User: The target is an NTF2 domain-containing protein from Pentapetalae.

Target sequence: MALQTAAPPTTPSAEMVGNAFVEQYYHILHQSPELVYRFYQESSVISRPDSNGVMTSVTTMKGINEKILSLNFKEFKAEIKTADAQKSHKEGVTVLVTGCLTGKDNLRRKFAQSFFLAPQDNGFFVLNDVFRYVEDREPLEPHPVNGVDDAVAVAVTSEPGKIIAKEM

Starting minibinder: ERYFFRSKDGKYFFFLSYYDEKGVYYFLLLSSEGESNFIVAYPESLEEEVEKVFAKYEDDEEARKLYREVKRVLRRLRRR

Structure prediction before any mutation:
Amino acid sequence: MALQTAAPPTTPSAEMVGNAFVEQYYHILHQSPELVYRFYQESSVISRPDSNGVMTSVTTMKGINEKILSLNFKEFKAEIKTADAQKSHKEGVTVLVTGCLTGKDNLRRKFAQSFFLAPQDNGFFVLNDVFRYVEDREPLEPHPVNGVDDAVAVAVTSEPGKIIAKEM
Amino acid sequence: ERYFFRSKDGKYFFFLSYYDEKGVYYFLLLSSEGESNFIVAYPESLEEEVEKVFAKYEDDEEARKLYREVKRVLRRLRRR
Repeated sequence: MALQTAAPPTTPSAEMVGNAFVEQYYHILHQSPELVYRFYQESSVISRPDSNGVMTSVTTMKGINEKILSLNFKEFKAEIKTADAQKSHKEGVTVLVTGCLTGKDNLRRKFAQSFFLAPQDNGFFVLNDVFRYVEDREPLEPHPVNGVDDAVAVAVTSEPGKIIAKEM
Repeated sequence: ERYFFRSKDGKYFFFLSYYDEKGVYYFLLLSSEGESNFIVAYPESLEEEVEKVFAKYEDDEEARKLYREVKRVLRRLRRR
């Protein structure tokens, strides 16, 4: 059966892979967070801040699943601001995402998340995943905060988390 | 346009999307053991790439049933 006459490149670029990954990852995180751990493998390592803001690392698929579910992404709305990807070592793809999470307090927290997509026989999996909240230079607004000075969101009013990919 | 498929036993999930600005599809086959097969494919190679991924599970009846449903959609997406 004849298809289109144009001959595309044989391998999609790292930019295509990274942007598509970001769209799919955050879509699943919003819609079905219980499936997100399936992007990873036993050797994968993820890092997340704990309740004190200290970065901790978790490995194994079971450990990763437990950590992701504990973060209650259903209660957060995520908006992706940027996504950048580069071809990296051994045909892997490094991906950097920036965006904002809005929690129950309707307070927006900026975040950055870095992924390394490692090749496998067919496609990619997430080998490394580092997420952290980032501070920006915005002036502090005079409002009644409860004294939180770190990455923990303070809820005022918000919908459960929704993820909107900005980069495609 | 997005497509979502799951096997009756819940062991397999297949996601397929068209990335219009780049003219490519991307798909993901997730198994219960966490094997992720995230693949970006041009339209003319989509059926072949999906077949390669499902070949790993050819001995699993539920995966074969899922693949059959996926193939029906791939045939509808094929353009003239």

All structures and binding outcomes here are computed predictions, not assay measurements.

The first step is S31T in the binder. What happens?

Model: S31T is predicted to diminish binding. S31, on the binder's third strand, only grazes target R38. Threonine adds a methyl group, but the complex cannot be modelled reliably, so the cause is unclear. The starting design remains the parent, the design each edit is made on and compared with.

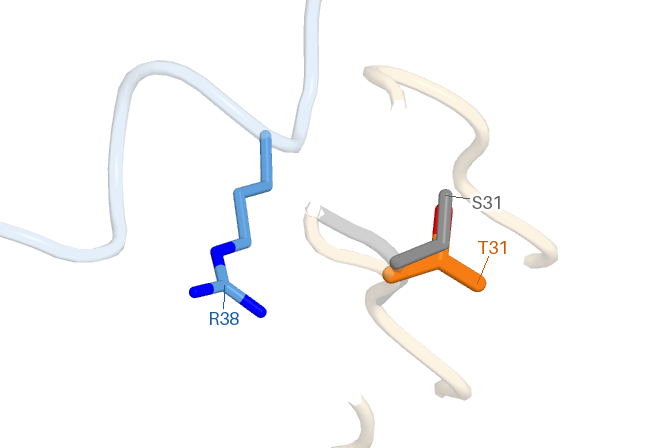
S31T near target R38, with the old side chain gray, the new one orange and target residues blue. Here and below, any dashes link polar atoms that lie close in one sampled model; the description keeps to bonds found in a majority of the models.

User: What about R2S?

Model: Predicted binding is reduced, and the edit is dropped. In the parent, binder loop residue R2 lies against target E23 and H27, forming a salt bridge with E23. Serine has neither the charge nor the reach for that, a plausible explanation, though its own placement is uncertain.

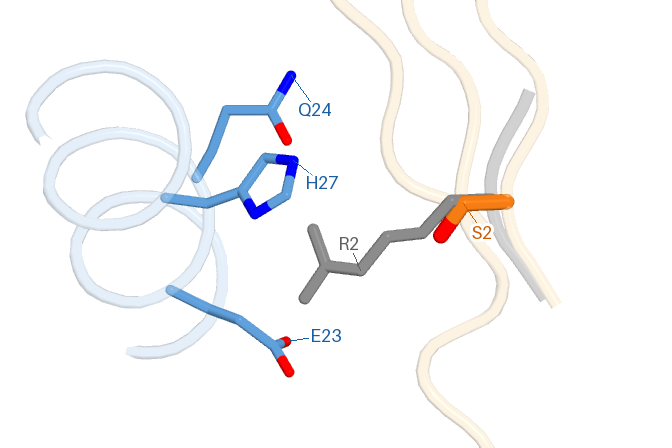
R2S with target E23, Q24 and H27.

User: And R2Y at the same position?

Model: R2Y is computed to be unfavorable, so R2 stays. Tyrosine is large but cannot form the salt bridge to target E23. Again no dependable structure emerges, but the two substitutions suggest that positive charge matters here and bulk cannot replace it.

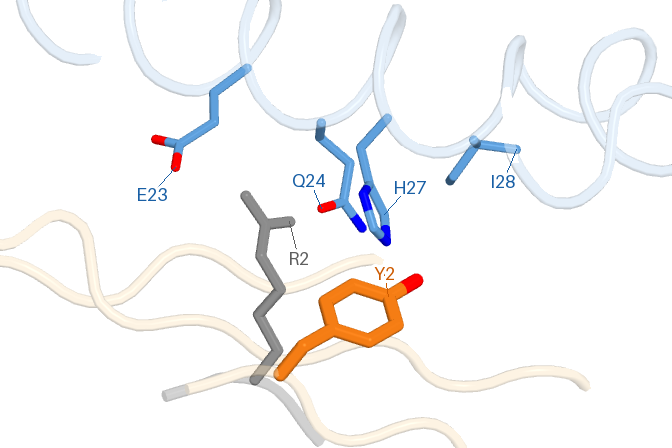
R2Y with target E23, Q24, H27 and I28.

User: What does S45Q do?

Model: It is predicted to boost binding greatly. S45, in the binder's first helix, has no lasting contact with the target, whereas Q45 rests against T10 in the target's N-terminal loop. The longer side chain probably spans a gap that serine leaves open. This design becomes the parent.

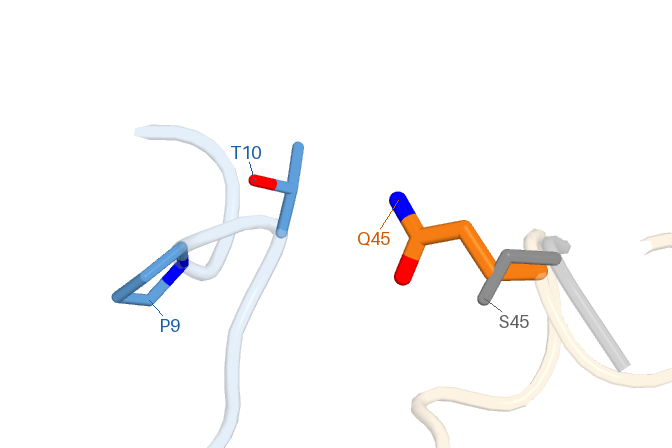
S45Q with target P9 and T10.

User: How does F38L fare?

Model: Predicted binding is sharply reduced, and F38 is kept. On the binder's fourth strand, F38 lies against target A20, F21 and Q24, while its backbone hydrogen-bonds to that of target F124. Leucine retains only the F21 contact.

Elsewhere, binder S36 and V40 gain contacts with target F39 and M16, respectively, but S36 loses its hydrogen bond to the target R38 backbone and binder Y42 leaves target P12. The broad ring seems to seat the strand in a way that leucine, though also hydrophobic, cannot.

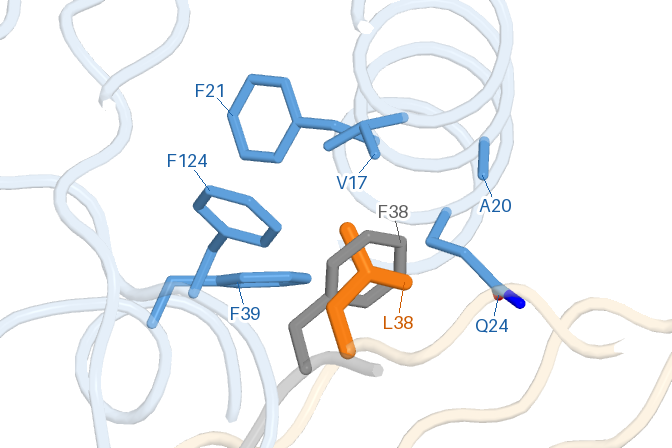
F38L with target V17, A20, F21, Q24, F39 and F124.

User: The next step combines R2K and Y42L. What is the result?

Model: The pair is computed to be strongly unfavorable, and neither edit is kept. In the parent, R2 pairs with target E23 and touches H27, while binder loop residue Y42 spreads across target P8, P9, T10, P12 and M16. Lysine preserves the charge with less reach, and leucine removes the ring. The new pose is uncertain, and this step cannot separate their effects.

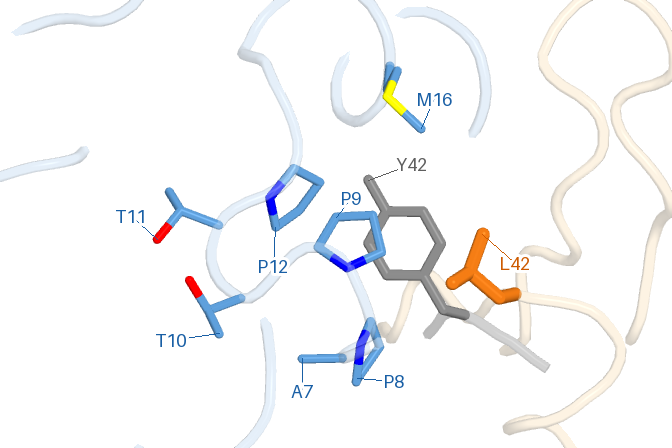
Y42L with target residues A7 through P12 and M16.

User: What about F38R?

Model: F38R is predicted to diminish binding severely and is discarded. It puts a charge where the ring meets the nonpolar target residues A20 and F21. No trustworthy pose shows where arginine goes, but together with the leucine result, this suggests a need for a broad hydrophobic side chain.

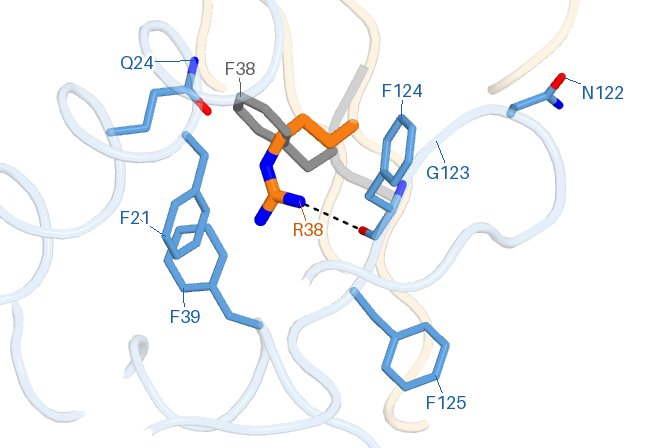
F38R with target F21, Q24, F39 and N122 through F125.

User: What happens with Y26T?

Model: Predicted binding is reduced, so the parent stands. Y26, on the binder's third strand, contacts A20, E23 and Q24 on a target helix and hydrogen-bonds to E23. Threonine reaches only A20, although binder S31 gains a backbone hydrogen bond to target R38. The cost may come from vacating E23 and Q24 with nothing else stepping in there.

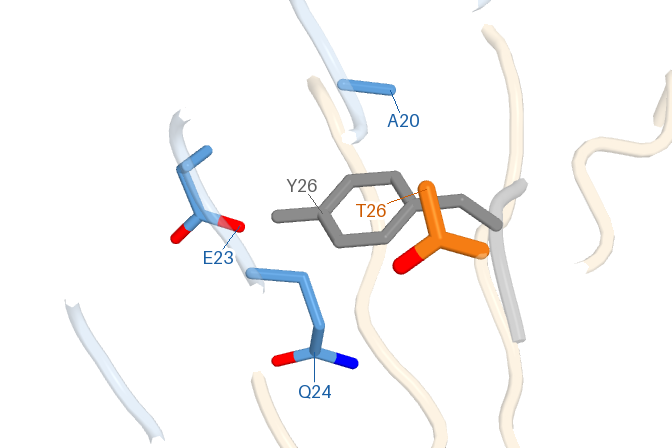
Y26T with target A20, E23 and Q24.

User: And Q45N?

Model: Q45N is computed to be highly unfavorable, and Q45 stays. Asparagine has the same amide but is one methylene shorter, and it only brushes target T10, where glutamine sits snugly. With serine also falling short, reach looks like the requirement.

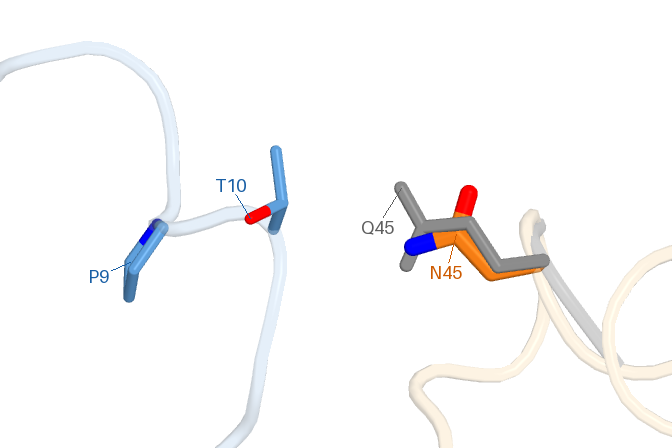
Q45N with target P9 and T10.

User: What does S36R do?

Model: It is predicted to diminish binding substantially and is set aside. Binder loop residue S36 hydrogen-bonds to the backbone of target R38, and through its own backbone to target Q120. Arginine keeps the Q120 bond and leans on target R38 and F39, but loses the bond to R38. That loss, along with a positive charge beside the target's arginine, may outweigh the added contact.

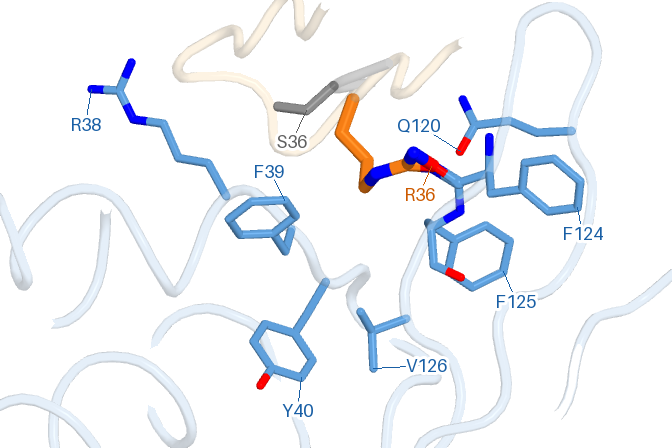
S36R with target R38, F39, Y40, Q120 and F124 through V126.

User: How about Y42T?

Model: Predicted binding is greatly reduced, so Y42 remains. Its ring covers target P8, P9, T10, P12 and M16, and aromatic faces generally fit well against prolines. Threonine is probably too small to cover this stretch, though its position cannot be predicted reliably.

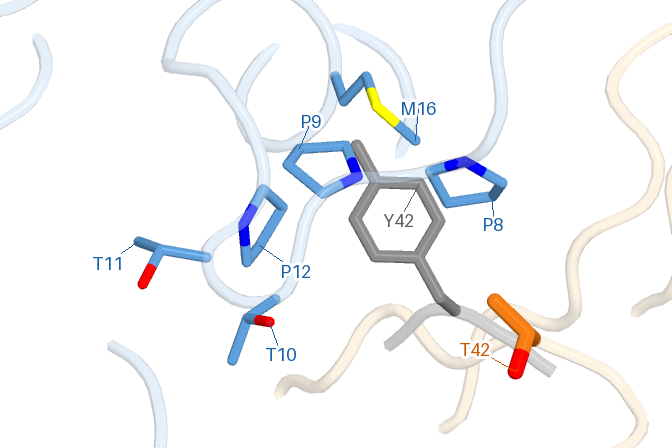
Y42T with target residues P8 through P12 and M16.

User: And Y42L alone?

Model: Y42L is computed to be strongly unfavorable and is not kept. Of tyrosine's partners, leucine holds only target P9. Binder Y19 and K22 also lose touch with target N19 and M16, respectively, so the ring may help position its neighbors. This edit is enough to give a large predicted loss like that of the earlier pair, leaving the effect of R2K unknown.

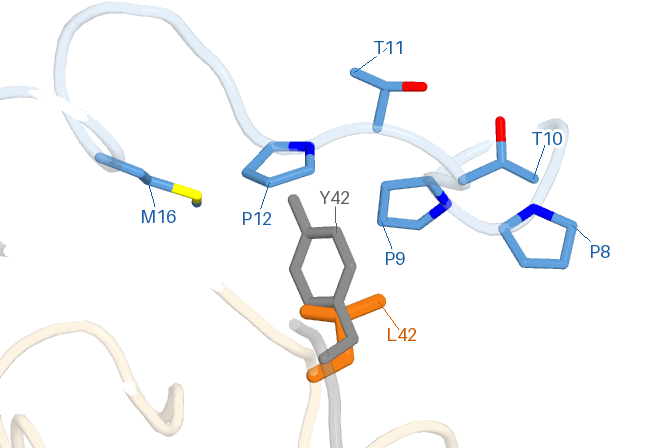
Y42L with target residues P8 through P12 and M16.

User: What about F15M together with N37S?

Model: The pair is predicted to boost binding, and both edits enter the parent. On the binder's second strand, F15 touches target I28, whereas flexible M15 extends along Q24, H27 and I28. On the fourth strand, S37 preserves N37's hydrogen bond to the target N122 backbone and also nestles against that residue.

Binder R2 gains a hydrogen bond to target H27, and binder R6 gains one to target S32 and a salt bridge with E34. Neither edit is tested alone, so the credit cannot be divided.

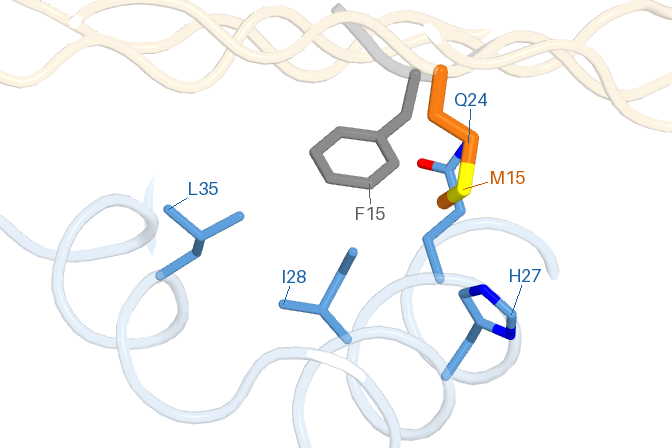
F15M with target Q24, H27, I28 and L35.

User: What is the outcome of K22Y?

Model: Predicted binding is improved, and Y22 is carried forward. In its binder loop, K22 only skims target E15 and M16. Tyrosine settles against both and hydrogen-bonds to target E15 and N19. Binder Y19 also gains contact with target A20, while binder R6 loses its salt bridge with target E34. A ring bearing a hydroxyl appears to suit this mixed polar and nonpolar patch.

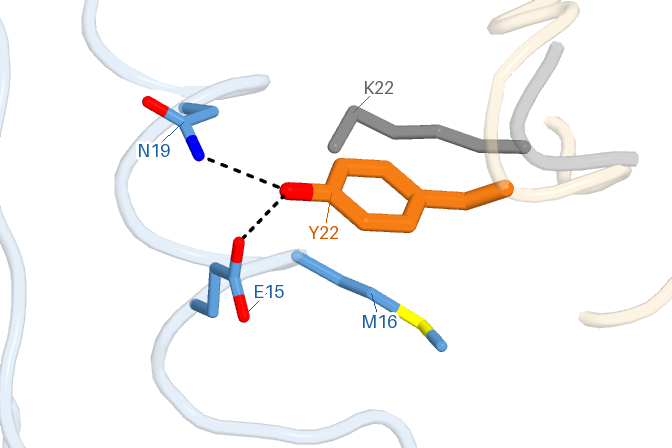
K22Y with target E15, M16 and N19.

User: How does S17Q fare?

Model: S17Q is predicted to diminish binding, so S17 stays. On the binder's second strand, serine makes glancing contact with target Q24, and glutamine merely skims E23 and Q24. Meanwhile binder Y19 loses target N19 and A20, and binder Y22 no longer rests against target E15. The longer side chain may disturb these tyrosines without making a firm contact itself.

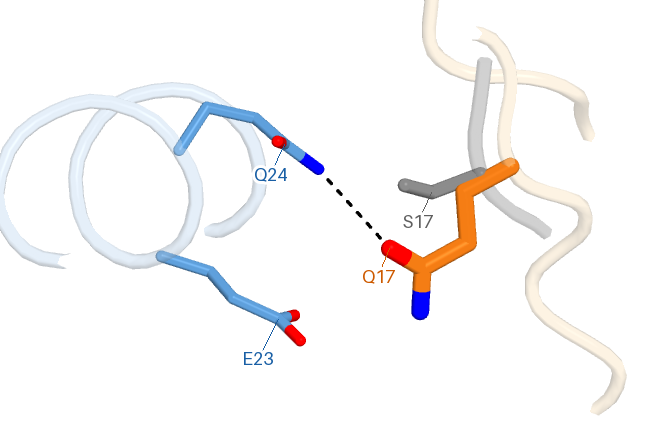
S17Q with target E23 and Q24.

User: What about Y26R?

Model: Predicted binding is essentially unchanged, and the parent keeps Y26. Arginine contacts target A20, E23 and Q24 as tyrosine does, replacing the hydrogen bond to E23 with a salt bridge. It seems an even trade, so the ring itself is not essential.

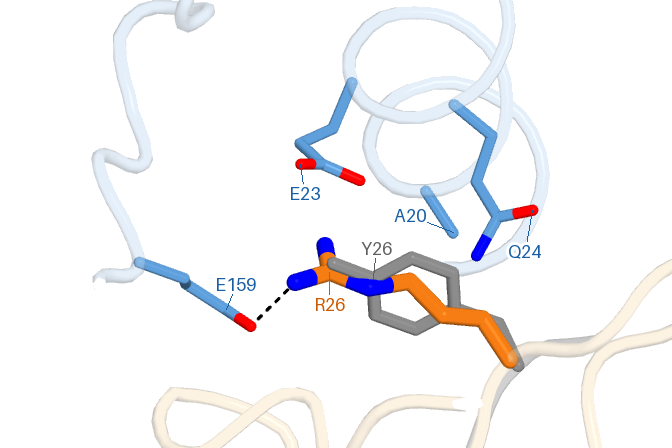
Y26R with target A20, E23, Q24 and E159, with the old binder overlaid on the new pose.

User: And Y26A?

Model: Y26A is computed to be favorable and joins the parent. Alanine gives up tyrosine's side-chain contacts with target A20, E23 and Q24, but its backbone hydrogen-bonds to Q24. Binder Y19 leaves target N19, settles against E23 and hydrogen-bonds to E23 and Q24.

The small side chain probably makes room for Y19 to take over. Threonine shows no such compensation, perhaps because it is branched, although it is tested on an earlier parent.

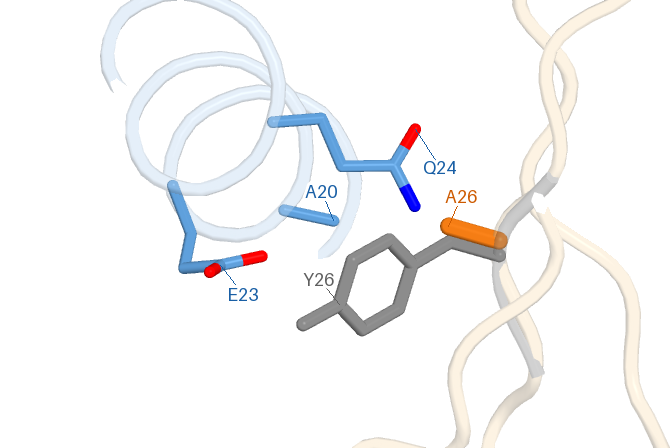
Y26A with target A20, E23 and Q24.

User: What does E35K do?

Model: It leaves predicted binding about the same and is not adopted. Binder loop residue E35 touches target Q120, while lysine touches target Q41 instead. Both partners are uncharged, which may explain why reversing the charge matters little.

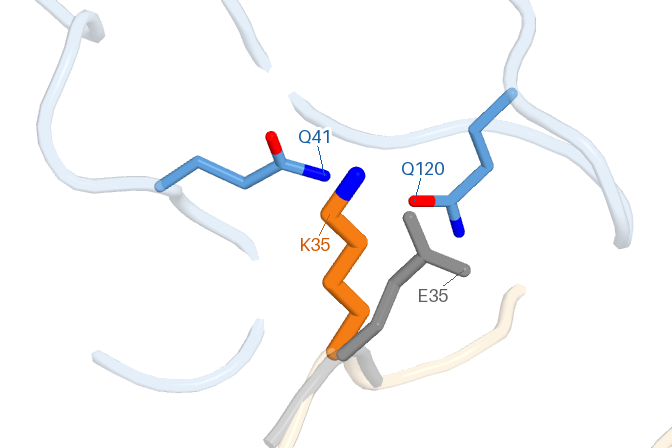
E35K with target Q41 and Q120.

User: Which design is best overall?

Model: The one carrying S45Q, F15M, N37S, K22Y and Y26A. Its predicted binding is greatly improved over the start, and its interface is modelled with confidence.

Final sequence: ERYFFRSKDGKYFFMLSYYDEYGVYAFLLLSSEGESSFIVAYPEQLEEEVEKVFAKYEDDEEARKLYREVKRVLRRLRRR

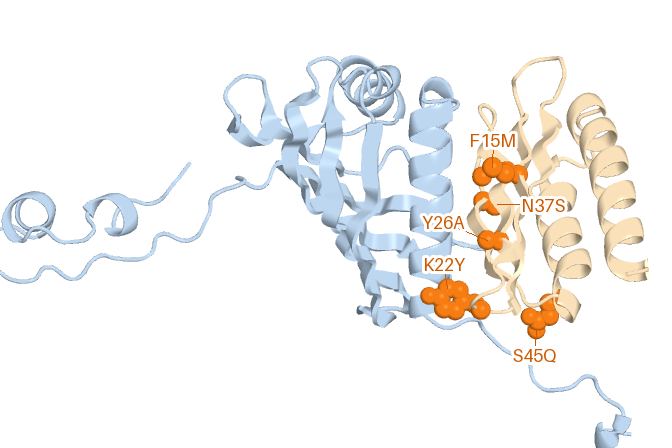
The whole final complex, with the target pale blue, the binder pale orange and side chains that differ from the start as orange spheres.

User: What does this target want from a binder?

Model: The predictions favor broad aromatic side chains at two binder positions: F38 against target A20 and F21, with its backbone paired to target F124, and Y42 on the target's proline-rich N-terminal loop. Nearby, binder position 45 needs glutamine's reach toward target T10.

Along the target helix, they favor binder R2 paired with target E23, binder Y22 at target E15, M16 and N19, and alanine at binder position 26, which appears to let Y19 bond to target E23 and Q24. Binder M15 and S37 are favored as a pair. Serine suits binder position 36, where it bonds to the target R38 backbone, and position 35 tolerates either charge.

In the binder, the predictions argue against leucine or arginine at 38, smaller nonaromatic residues at 42, shortening Q45, removing the charge at 2, threonine at 26, and enlarging the serines at 17, 31 and 36.